# Nanobody substitutions against a SirB1 N-terminal domain-containing protein

The target was a Protein SirB1 N-terminal domain-containing protein from Hemiselmis andersenii.

Target sequence: MQVVAAINRVMFDELGFKGNEGEYYDPRNSFVTEVLRRRMGIPITLALVYVCVAERLGLRVQGVNAPSHFLLRVRDTMGGGTGGDGHYFIDVFNKGKVMSLDGVQVLLTALGWAPFGRIQLPECPPRSLFARMLRNLTAVYQAAGQTSSFILCLSQLLEVVRATDGESVEHYEQQIDEYRWTSSARILNP

Starting nanobody, numbered sequentially like the target: DVQLVESGGGLVQPGGSLRLSCAASGDTFSNADFGWYRQAPGKQRELVATIDMFDDSFYADSVKGRFTISRDNAKNTVYLQMNSLRPEDTAVYYCNAKPKRSPHSFDAYWGQGTLVTVSS

Co-folded model of the target and the binder:
Amino acid sequence: MQVVAAINRVMFDELGFKGNEGEYYDPRNSFVTEVLRRRMGIPITLALVYVCVAERLGLRVQGVNAPSHFLLRVRDTMGGGTGGDGHYFIDVFNKGKVMSLDGVQVLLTALGWAPFGRIQLPECPPRSLFARMLRNLTAVYQAAGQTSSFILCLSQLLEVVRATDGESVEHYEQQIDEYRWTSSARILNP
Amino acid sequence: DVQLVESGGGLVQPGGSLRLSCAASGDTFSNADFGWYRQAPGKQRELVATIDMFDDSFYADSVKGRFTISRDNAKNTVYLQMNSLRPEDTAVYYCNAKPKRSPHSFDAYWGQGTLVTVSS
């Protein structure tokens, strides 16, 4: 795929975009402006940059959720695929490495999942990608104990979920109330 | 360190249901990915379902549509709801936690297992 090879050369080889393996949980990895500035990110934000570039070049690219990872999928309209599935996958966290479905299985094994049989890899629509960025950021801030940033990210996530799936919002509303009450109790009782 | 304790296993008739629980202790629950594995006598351990820290779930084809994995971060617990059980689902079920998402991390924590027997 000539377009993919060109994107990979410019984005990963020339501009030096890469996964932030050393500081994977740095919250800056989840902000596209910081990813663009620093040329470092996580699979989700690197994928967002890749998709934006690909769409401007007329290449249709889909996000795909995977255990502990996030990939891009491209349909091979030239019919040069691997034994009839007609798709290939791009690992933007690994410099745009192109993989067959079998290659994805090797990747999942390397991530510590030893699947026996096929694992379903659901599509991640573009609006869901934003929700995934926010979920990652809430996890990062919660693990770091940064309560104010965590509550802010949860509030933004609630708005995104409210716009797409109203039934799940109650969980986030309860979390926000619990953290807000706990933070107020600490202020009142230092 | 993460400690995992499975519960909810037992004897059930074909077509029945069980709900497994995996209670986690330690400071890494909310940023960990979890999985349920099973091992039947004389067979290799196999992946049943995973749930990542983003609440995205993934299933082996053999259980999709019958099993549901979920997590409750407030209770530090992962669940496996098993419906329409079959004799081939008989196995020891293990909970597994992976606290790091880095491609270079292979650290995993395992529970003791809970036995599920599906027998008529």

Every structure and binding outcome here came from a computational prediction, and none was measured.

## S to M at position 30, F to H at position 58, K to R at position 98

We begin with S to M at position 30, F to H at 58 and K to R at 98, which together scored below the starting design. The binder's M30 reached target Q142 and F150, and R98 kept lysine's hydrogen bond to the target's G112 backbone. H58 gained target F116 but gave up N65 and P122. The smaller, more polar ring may have suited that patch less well, though its effect was not isolated.

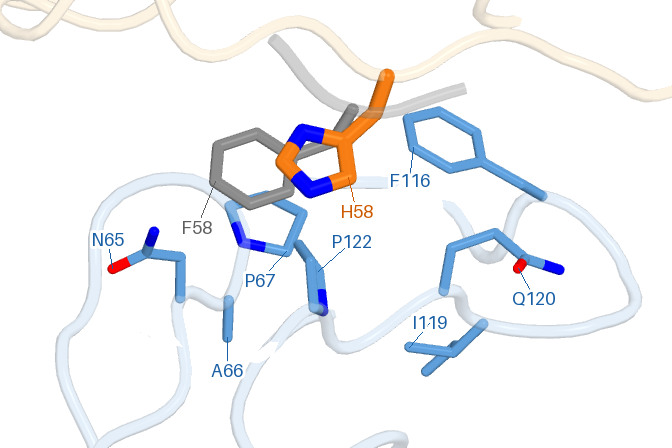
F to H at position 58 near target N65, A66, P67, F116 and P122, with the old side chain gray, the new one orange and target residues blue. Only one of the repeated predictions is pictured each time, with dashes for its possible hydrogen bonds; the text follows the consensus of the predictions, so the two can differ.

## K to R at position 100

With K to R at position 100, in CDR3, predicted affinity increased greatly. Lysine had only grazed target Y25. Arginine hydrogen-bonded to target S68 and the L111 backbone, while its own backbone bonded to Y25. Its broad guanidinium group can donate hydrogen bonds in several directions, which probably let it bridge these separate target segments. This became the best design so far.

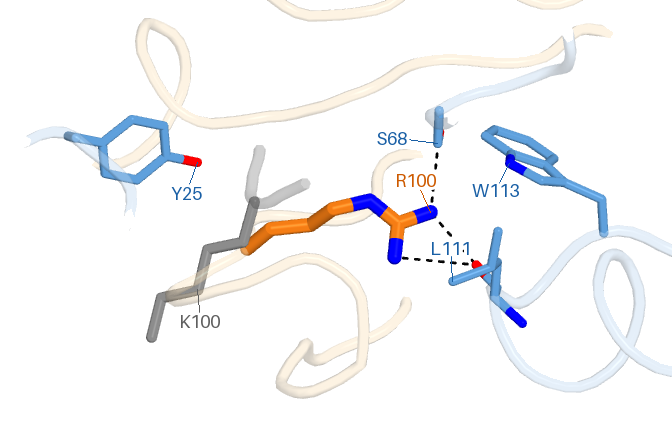
K to R at position 100, with target Y25, S68, L111 and W113.

## F to P at position 54, D to I at position 56, R to P at position 101

Combining F to P at position 54, D to I at 56 and R to P at 101 left predicted affinity about the same. In CDR2, P54 traded target A139 for R135 and kept N136. I56 gave up aspartate's salt bridges to target R132 and R135 and lay against N65 and R132, while binder D52 picked up a salt bridge to R132. Position 101 made little contact either way. Gains and losses may have cancelled, and none of these substitutions was kept.

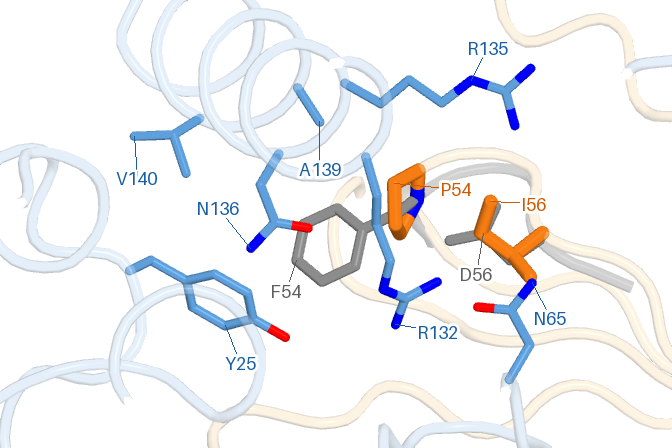
F to P at position 54 and D to I at 56, near target N65, R132, R135, N136 and A139.

## F to P at position 106

The predicted effect of F to P at position 106 was strongly negative. Phenylalanine had rested on target L111 and G112, whereas proline made no lasting contact. Binder R100 also lost its hydrogen bonds to target S68 and L111. That suggests the ring, or the backbone shape that proline disturbed, helped hold CDR3 in place.

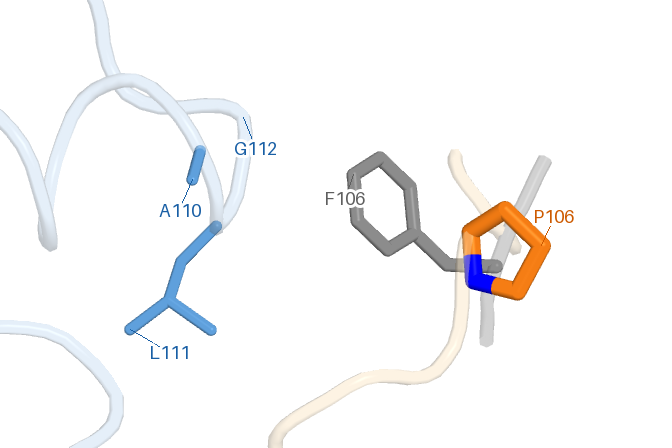
F to P at position 106, beside target A110, L111 and G112.

## M to F at position 53

M to F at position 53 scored far below the best design so far. Methionine had touched target Y25, but phenylalanine lay against R135, N136 and A139 instead. The binder's Y37 lost target W113, and its T50 lost P67. A rigid ring perhaps could not fit where the flexible chain had, and so unsettled the wider interface.

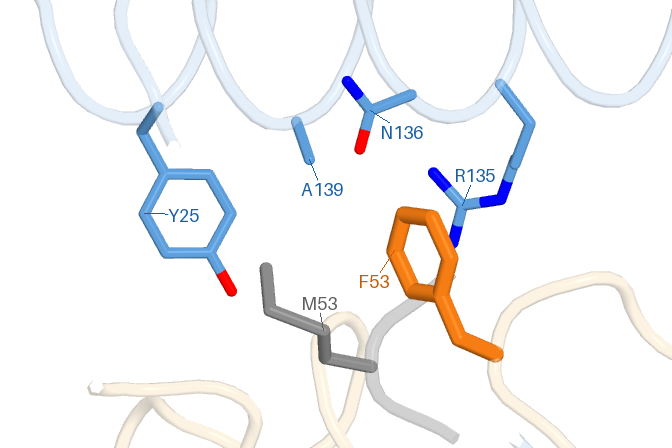
M to F at position 53, with target Y25, R135, N136 and A139.

## F to P at position 54, Y to H at position 59, R to Q at position 100

Next came F to P at position 54, Y to H at 59 and R to Q at 100, a set expected to reduce affinity sharply. The candidate could not be placed reliably on the target, so its contacts were unknown. Since binder P54 had been tolerated earlier and Y59 had no stable contact, losing arginine's hydrogen bonds was a plausible but unproven cause.

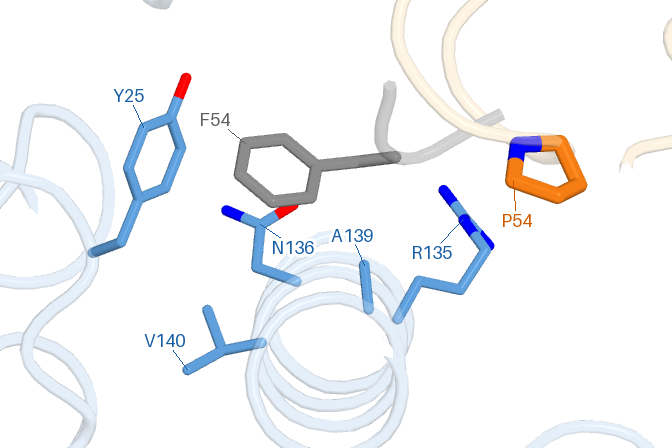
F to P at position 54, laid onto the earlier design's pose, near target Y25, R135, N136 and A139.

## S to N at position 102

S to N at position 102 had an essentially neutral predicted effect. Both small polar residues touched target E21 and Y24, and asparagine hydrogen-bonded to the backbone of E21 where serine had also bonded to that residue. They appeared to do equivalent jobs, and serine stayed.

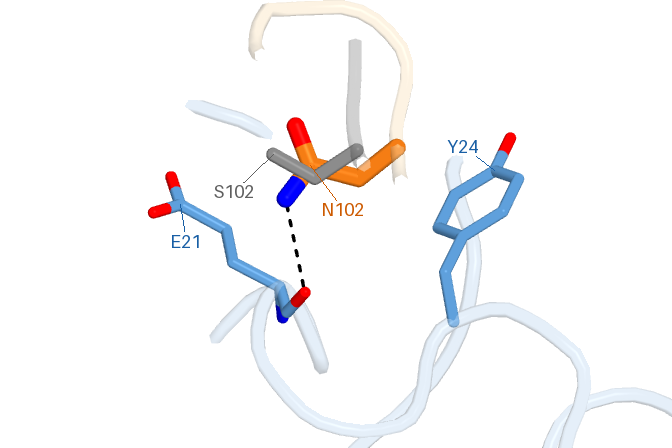
S to N at position 102, beside target E21 and Y24.

## F to D at position 54, D to G at position 55, S to A at position 57

Predicted affinity decreased with F to D at position 54, D to G at 55 and S to A at 57. Binder D54 kept target N136 but lost A139, and formed no salt bridge with the nearby arginines. Positions 55 and 57 stayed off the target before and after. Lost nonpolar contact, or a loop loosened by glycine, could have been responsible.

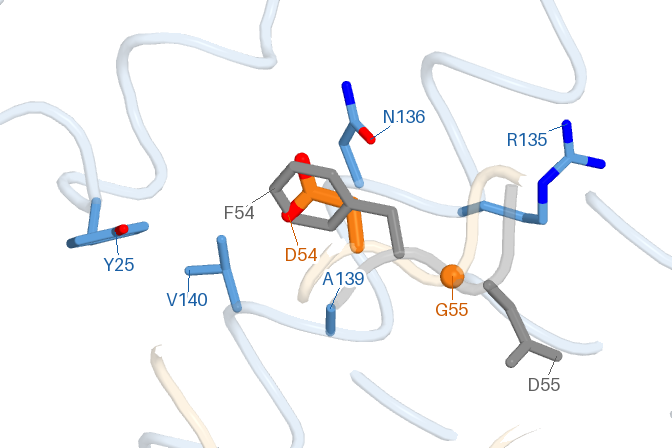
F to D at position 54 and D to G at 55, near target R135, N136 and A139.

## K to Q at position 98

K to Q at position 98 scored about level with the best design so far, and lysine was retained. Glutamine reproduced its hydrogen bond to the target's G112 backbone and its contact with G112 and W113. A long hydrogen-bond donor seemed sufficient here, with or without a charge.

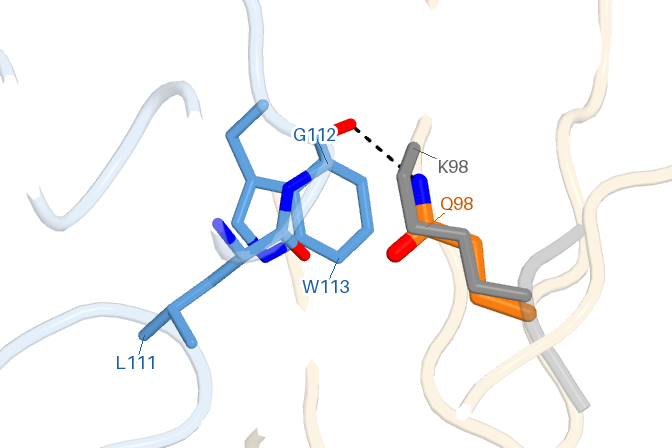
K to Q at position 98, with target L111, G112 and W113.

## N to F at position 31, D to T at position 33, F to V at position 106

For N to F at position 31, D to T at 33 and F to V at 106, the predicted effect was heavily negative. In CDR1, F31 reached target Y25, A139, V140 and A143, where asparagine had just brushed Y25. But T33 lacked aspartate's hydrogen bond to target S68, and V106 lost L111 and G112. Those losses may have masked any benefit at position 31.

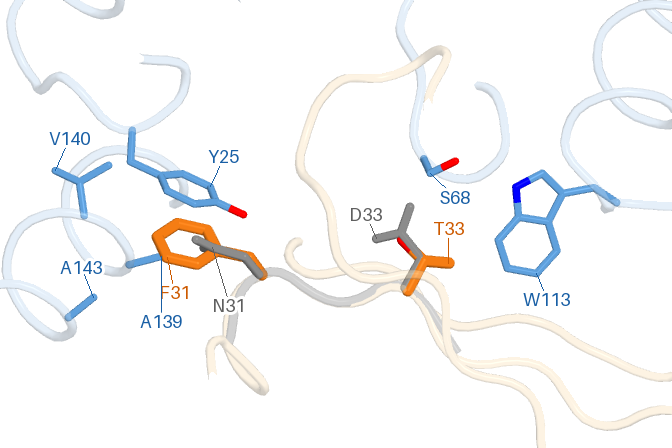
N to F at position 31 and D to T at 33, with the old binder laid onto the new pose, near target Y25, S68, W113, A139, V140 and A143.

## F to P at position 54, D to I at position 56, S to T at position 57

F to P at position 54, D to I at 56 and S to T at 57 were together expected to enhance affinity, and this became the best design so far. P54 moved from target N136 and A139 to R135, and I56 again replaced salt bridges with contact against N65 and R132. Elsewhere, binder S30 reached target A143, M53 reached V140, and the backbone of N31 bonded to Y25.

The earlier, neutral candidate with P54 and I56 had carried P101 and S57, where this one had R101 and T57. T57 made no lasting contact, so a better-seated loop was a possible explanation, but no single substitution could take the credit.

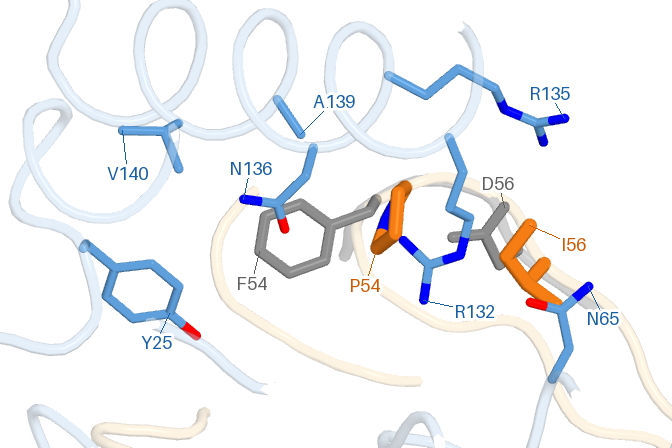
F to P at position 54 and D to I at 56, with target N65, R132, R135 and N136.

## S to D at position 30, D to W at position 55, F to Y at position 106

A candidate with S to D at position 30, D to W at 55 and F to Y at 106 scored far below the best design so far. D30 left target A143 to bond with Q175, W55 found A131 and V161, and Y106 added a hydrogen bond to the A110 backbone. However, the binder shifted, its N31 and M53 lost target Y25, and its R100 came near the like-charged target R135. The new contacts apparently did not repay that displacement.

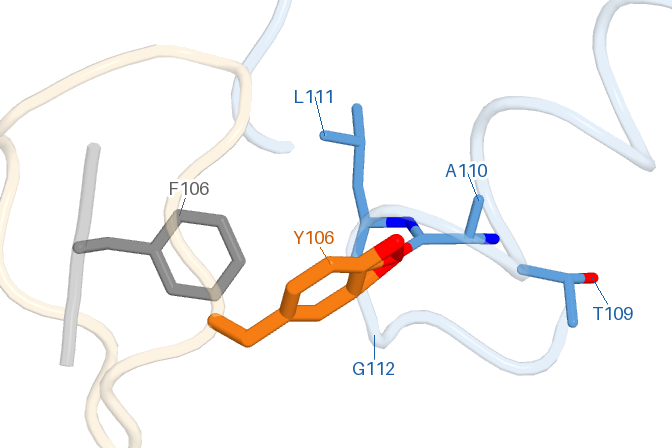
F to Y at position 106, with the old binder laid onto the new pose, beside target A110, L111 and G112.

## S to T at position 30, F to V at position 34, P to D at position 103

Predicted affinity decreased steeply after S to T at position 30, F to V at 34 and P to D at 103. T30 still touched target A143, and position 34 remained marginal to the interface. D103 lost proline's contact with target Y24 and F93, and binder R100 lost its bonds to Y25 and S68. A charge probably suited those aromatic rings poorly, although shrinking binder F34 might also have disturbed the fold.

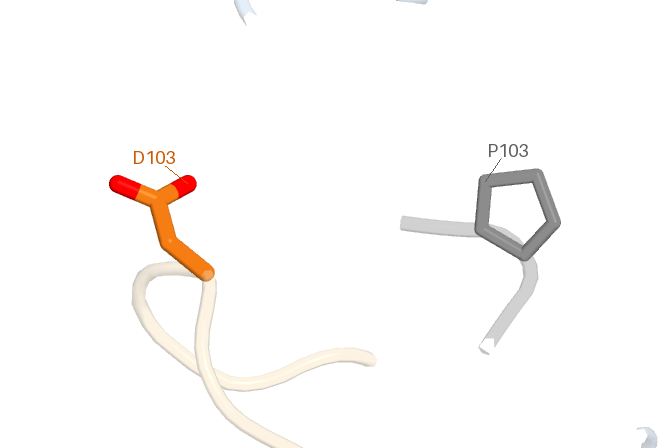
P to D at position 103, with the old binder laid onto the new pose and no target residue close enough to draw.

## H to Y at position 104

H to Y at position 104 made no appreciable difference to predicted affinity and was not kept. Histidine had touched target L111, and tyrosine added L107, A110 and a hydrogen bond to D91. The contacts did not explain why this brought no gain.

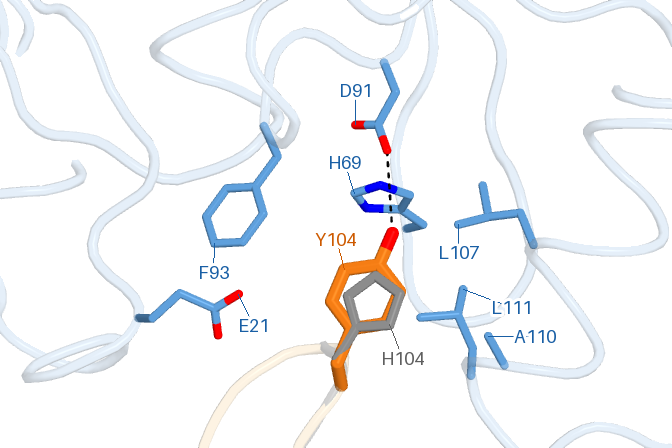
H to Y at position 104, with target D91, L107, A110 and L111.

## P to N at position 54, K to I at position 98, P to W at position 103

The trio of P to N at position 54, K to I at 98 and P to W at 103 had a large negative predicted effect. N54 added a hydrogen bond to the target's R135 backbone, and W103 spread beyond Y24 and F93 to E21, H69 and L111. I98, with no side-chain donor, lost the bond to target G112. That loss, tryptophan's bulk or the removal of loop-stiffening prolines could each have contributed.

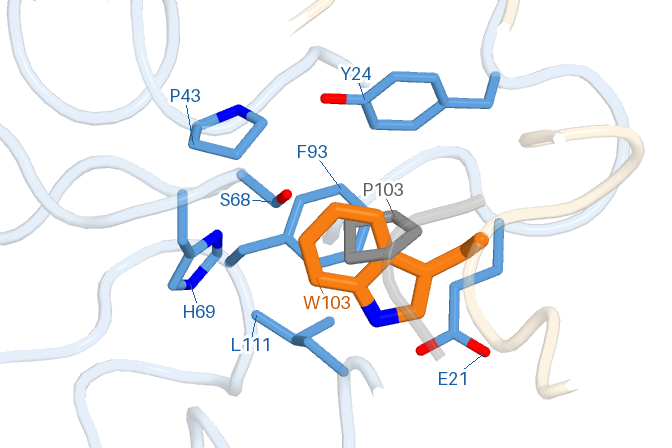
P to W at position 103, among target E21, Y24, H69, F93 and L111.

## M to L at position 53, N to D at position 96, F to L at position 106

M to L at position 53, N to D at 96 and F to L at 106 were expected to reduce affinity considerably. L53 exchanged target Y25, A139 and V140 for R135, L106 fell away from L111 and G112, and position 96 stayed peripheral. Both leucines preserved hydrophobic character, so shape may have mattered as well.

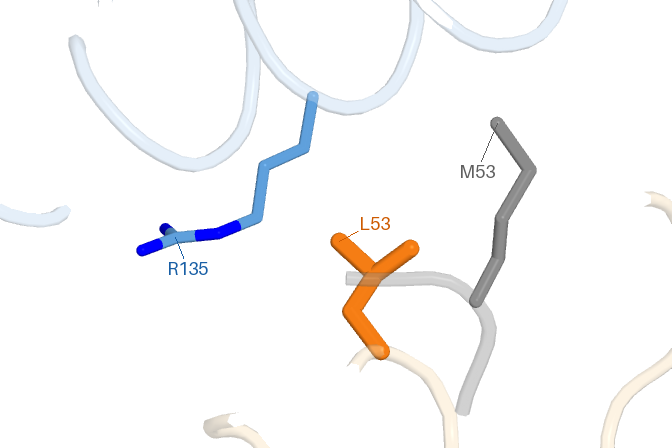
M to L at position 53, with the old binder laid onto the new pose, beside target R135.

## N to L at position 31

With N to L at position 31, predicted affinity increased, making this the best design so far. Asparagine had contacted only target Y25, including a backbone hydrogen bond. Leucine lost that bond but nestled against Y25, A139, V140 and A143, and binder S30 bonded to the target's A139 backbone. F31 had reached the same patch in a candidate with other substitutions. Tested alone, leucine suggested that covering this nonpolar surface was worthwhile.

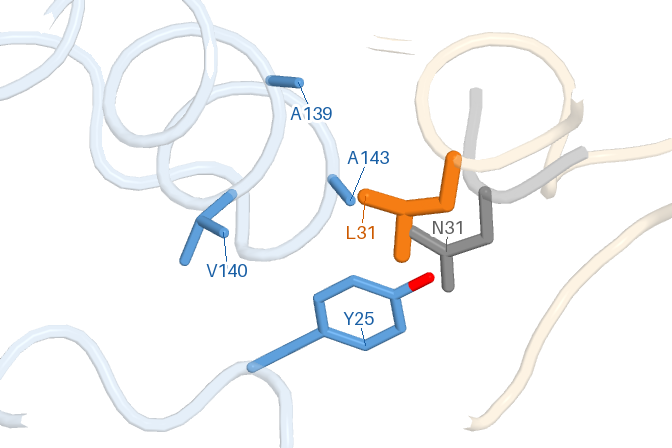
N to L at position 31, with target Y25, A139, V140 and A143.

## R to E at position 100

R to E at position 100 scored far below the best design so far. Glutamate still touched target Y25 but made none of arginine's hydrogen bonds, and it could not donate to the L111 backbone carbonyl. Binder P103 also lost target Y24 and F93, suggesting that arginine had anchored the loop.

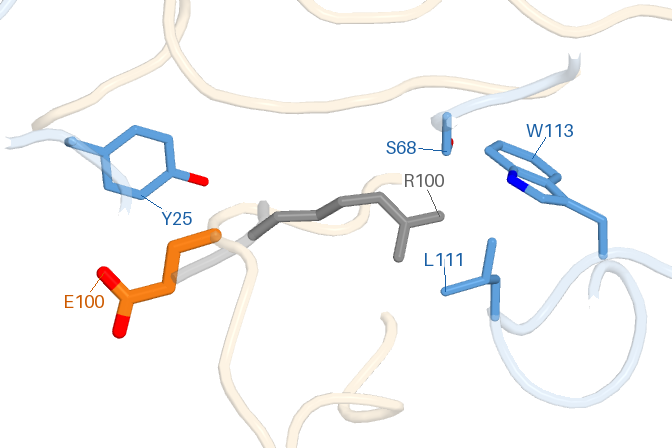
R to E at position 100, with target Y25, S68, L111 and W113.

## The resulting design and what the target wanted

The best design overall carried L31, P54, I56, T57 and R100. It scored far above the starting design, with a confidently predicted interface.

Final sequence: DVQLVESGGGLVQPGGSLRLSCAASGDTFSLADFGWYRQAPGKQRELVATIDMPDITFYADSVKGRFTISRDNAKNTVYLQMNSLRPEDTAVYYCNAKPRRSPHSFDAYWGQGTLVTVSS

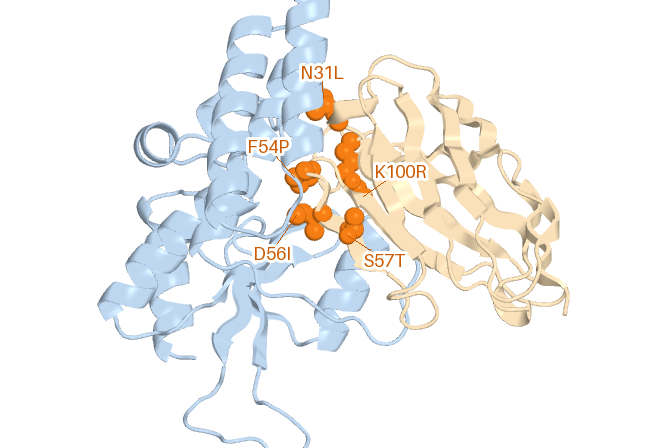
The whole final complex, with the target pale blue, the binder pale orange and side chains that differ from the start as orange spheres.

So what did the predictions favor? Most clearly, they favored arginine at binder position 100, linking target Y25, S68 and L111, and leucine at 31, covering Y25, A139, V140 and A143. They also preferred flexible methionine at 53 and phenylalanine at 106, against target L111 and G112. P54, I56 and T57 were favored as a set, with the first two beside target N65, R132 and R135.

Less directly, they supported a hydrogen-bond donor at binder position 98 for target G112, aspartate at 33 for S68, and proline at 103 against Y24 and F93. The binder's Y37, L47, T50 and F58 covered the target's W113 to F116 loop, with F58 also spanning N65 to P67. Positions 102 and 104 tolerated the substitutions tried.

The predictions argued against an acid at binder position 100, an aromatic ring at 53 and proline at 106. They also gave little reason to chase extra contacts for their own sake, especially when these came with a shifted pose or lost hydrogen bonds in CDR3.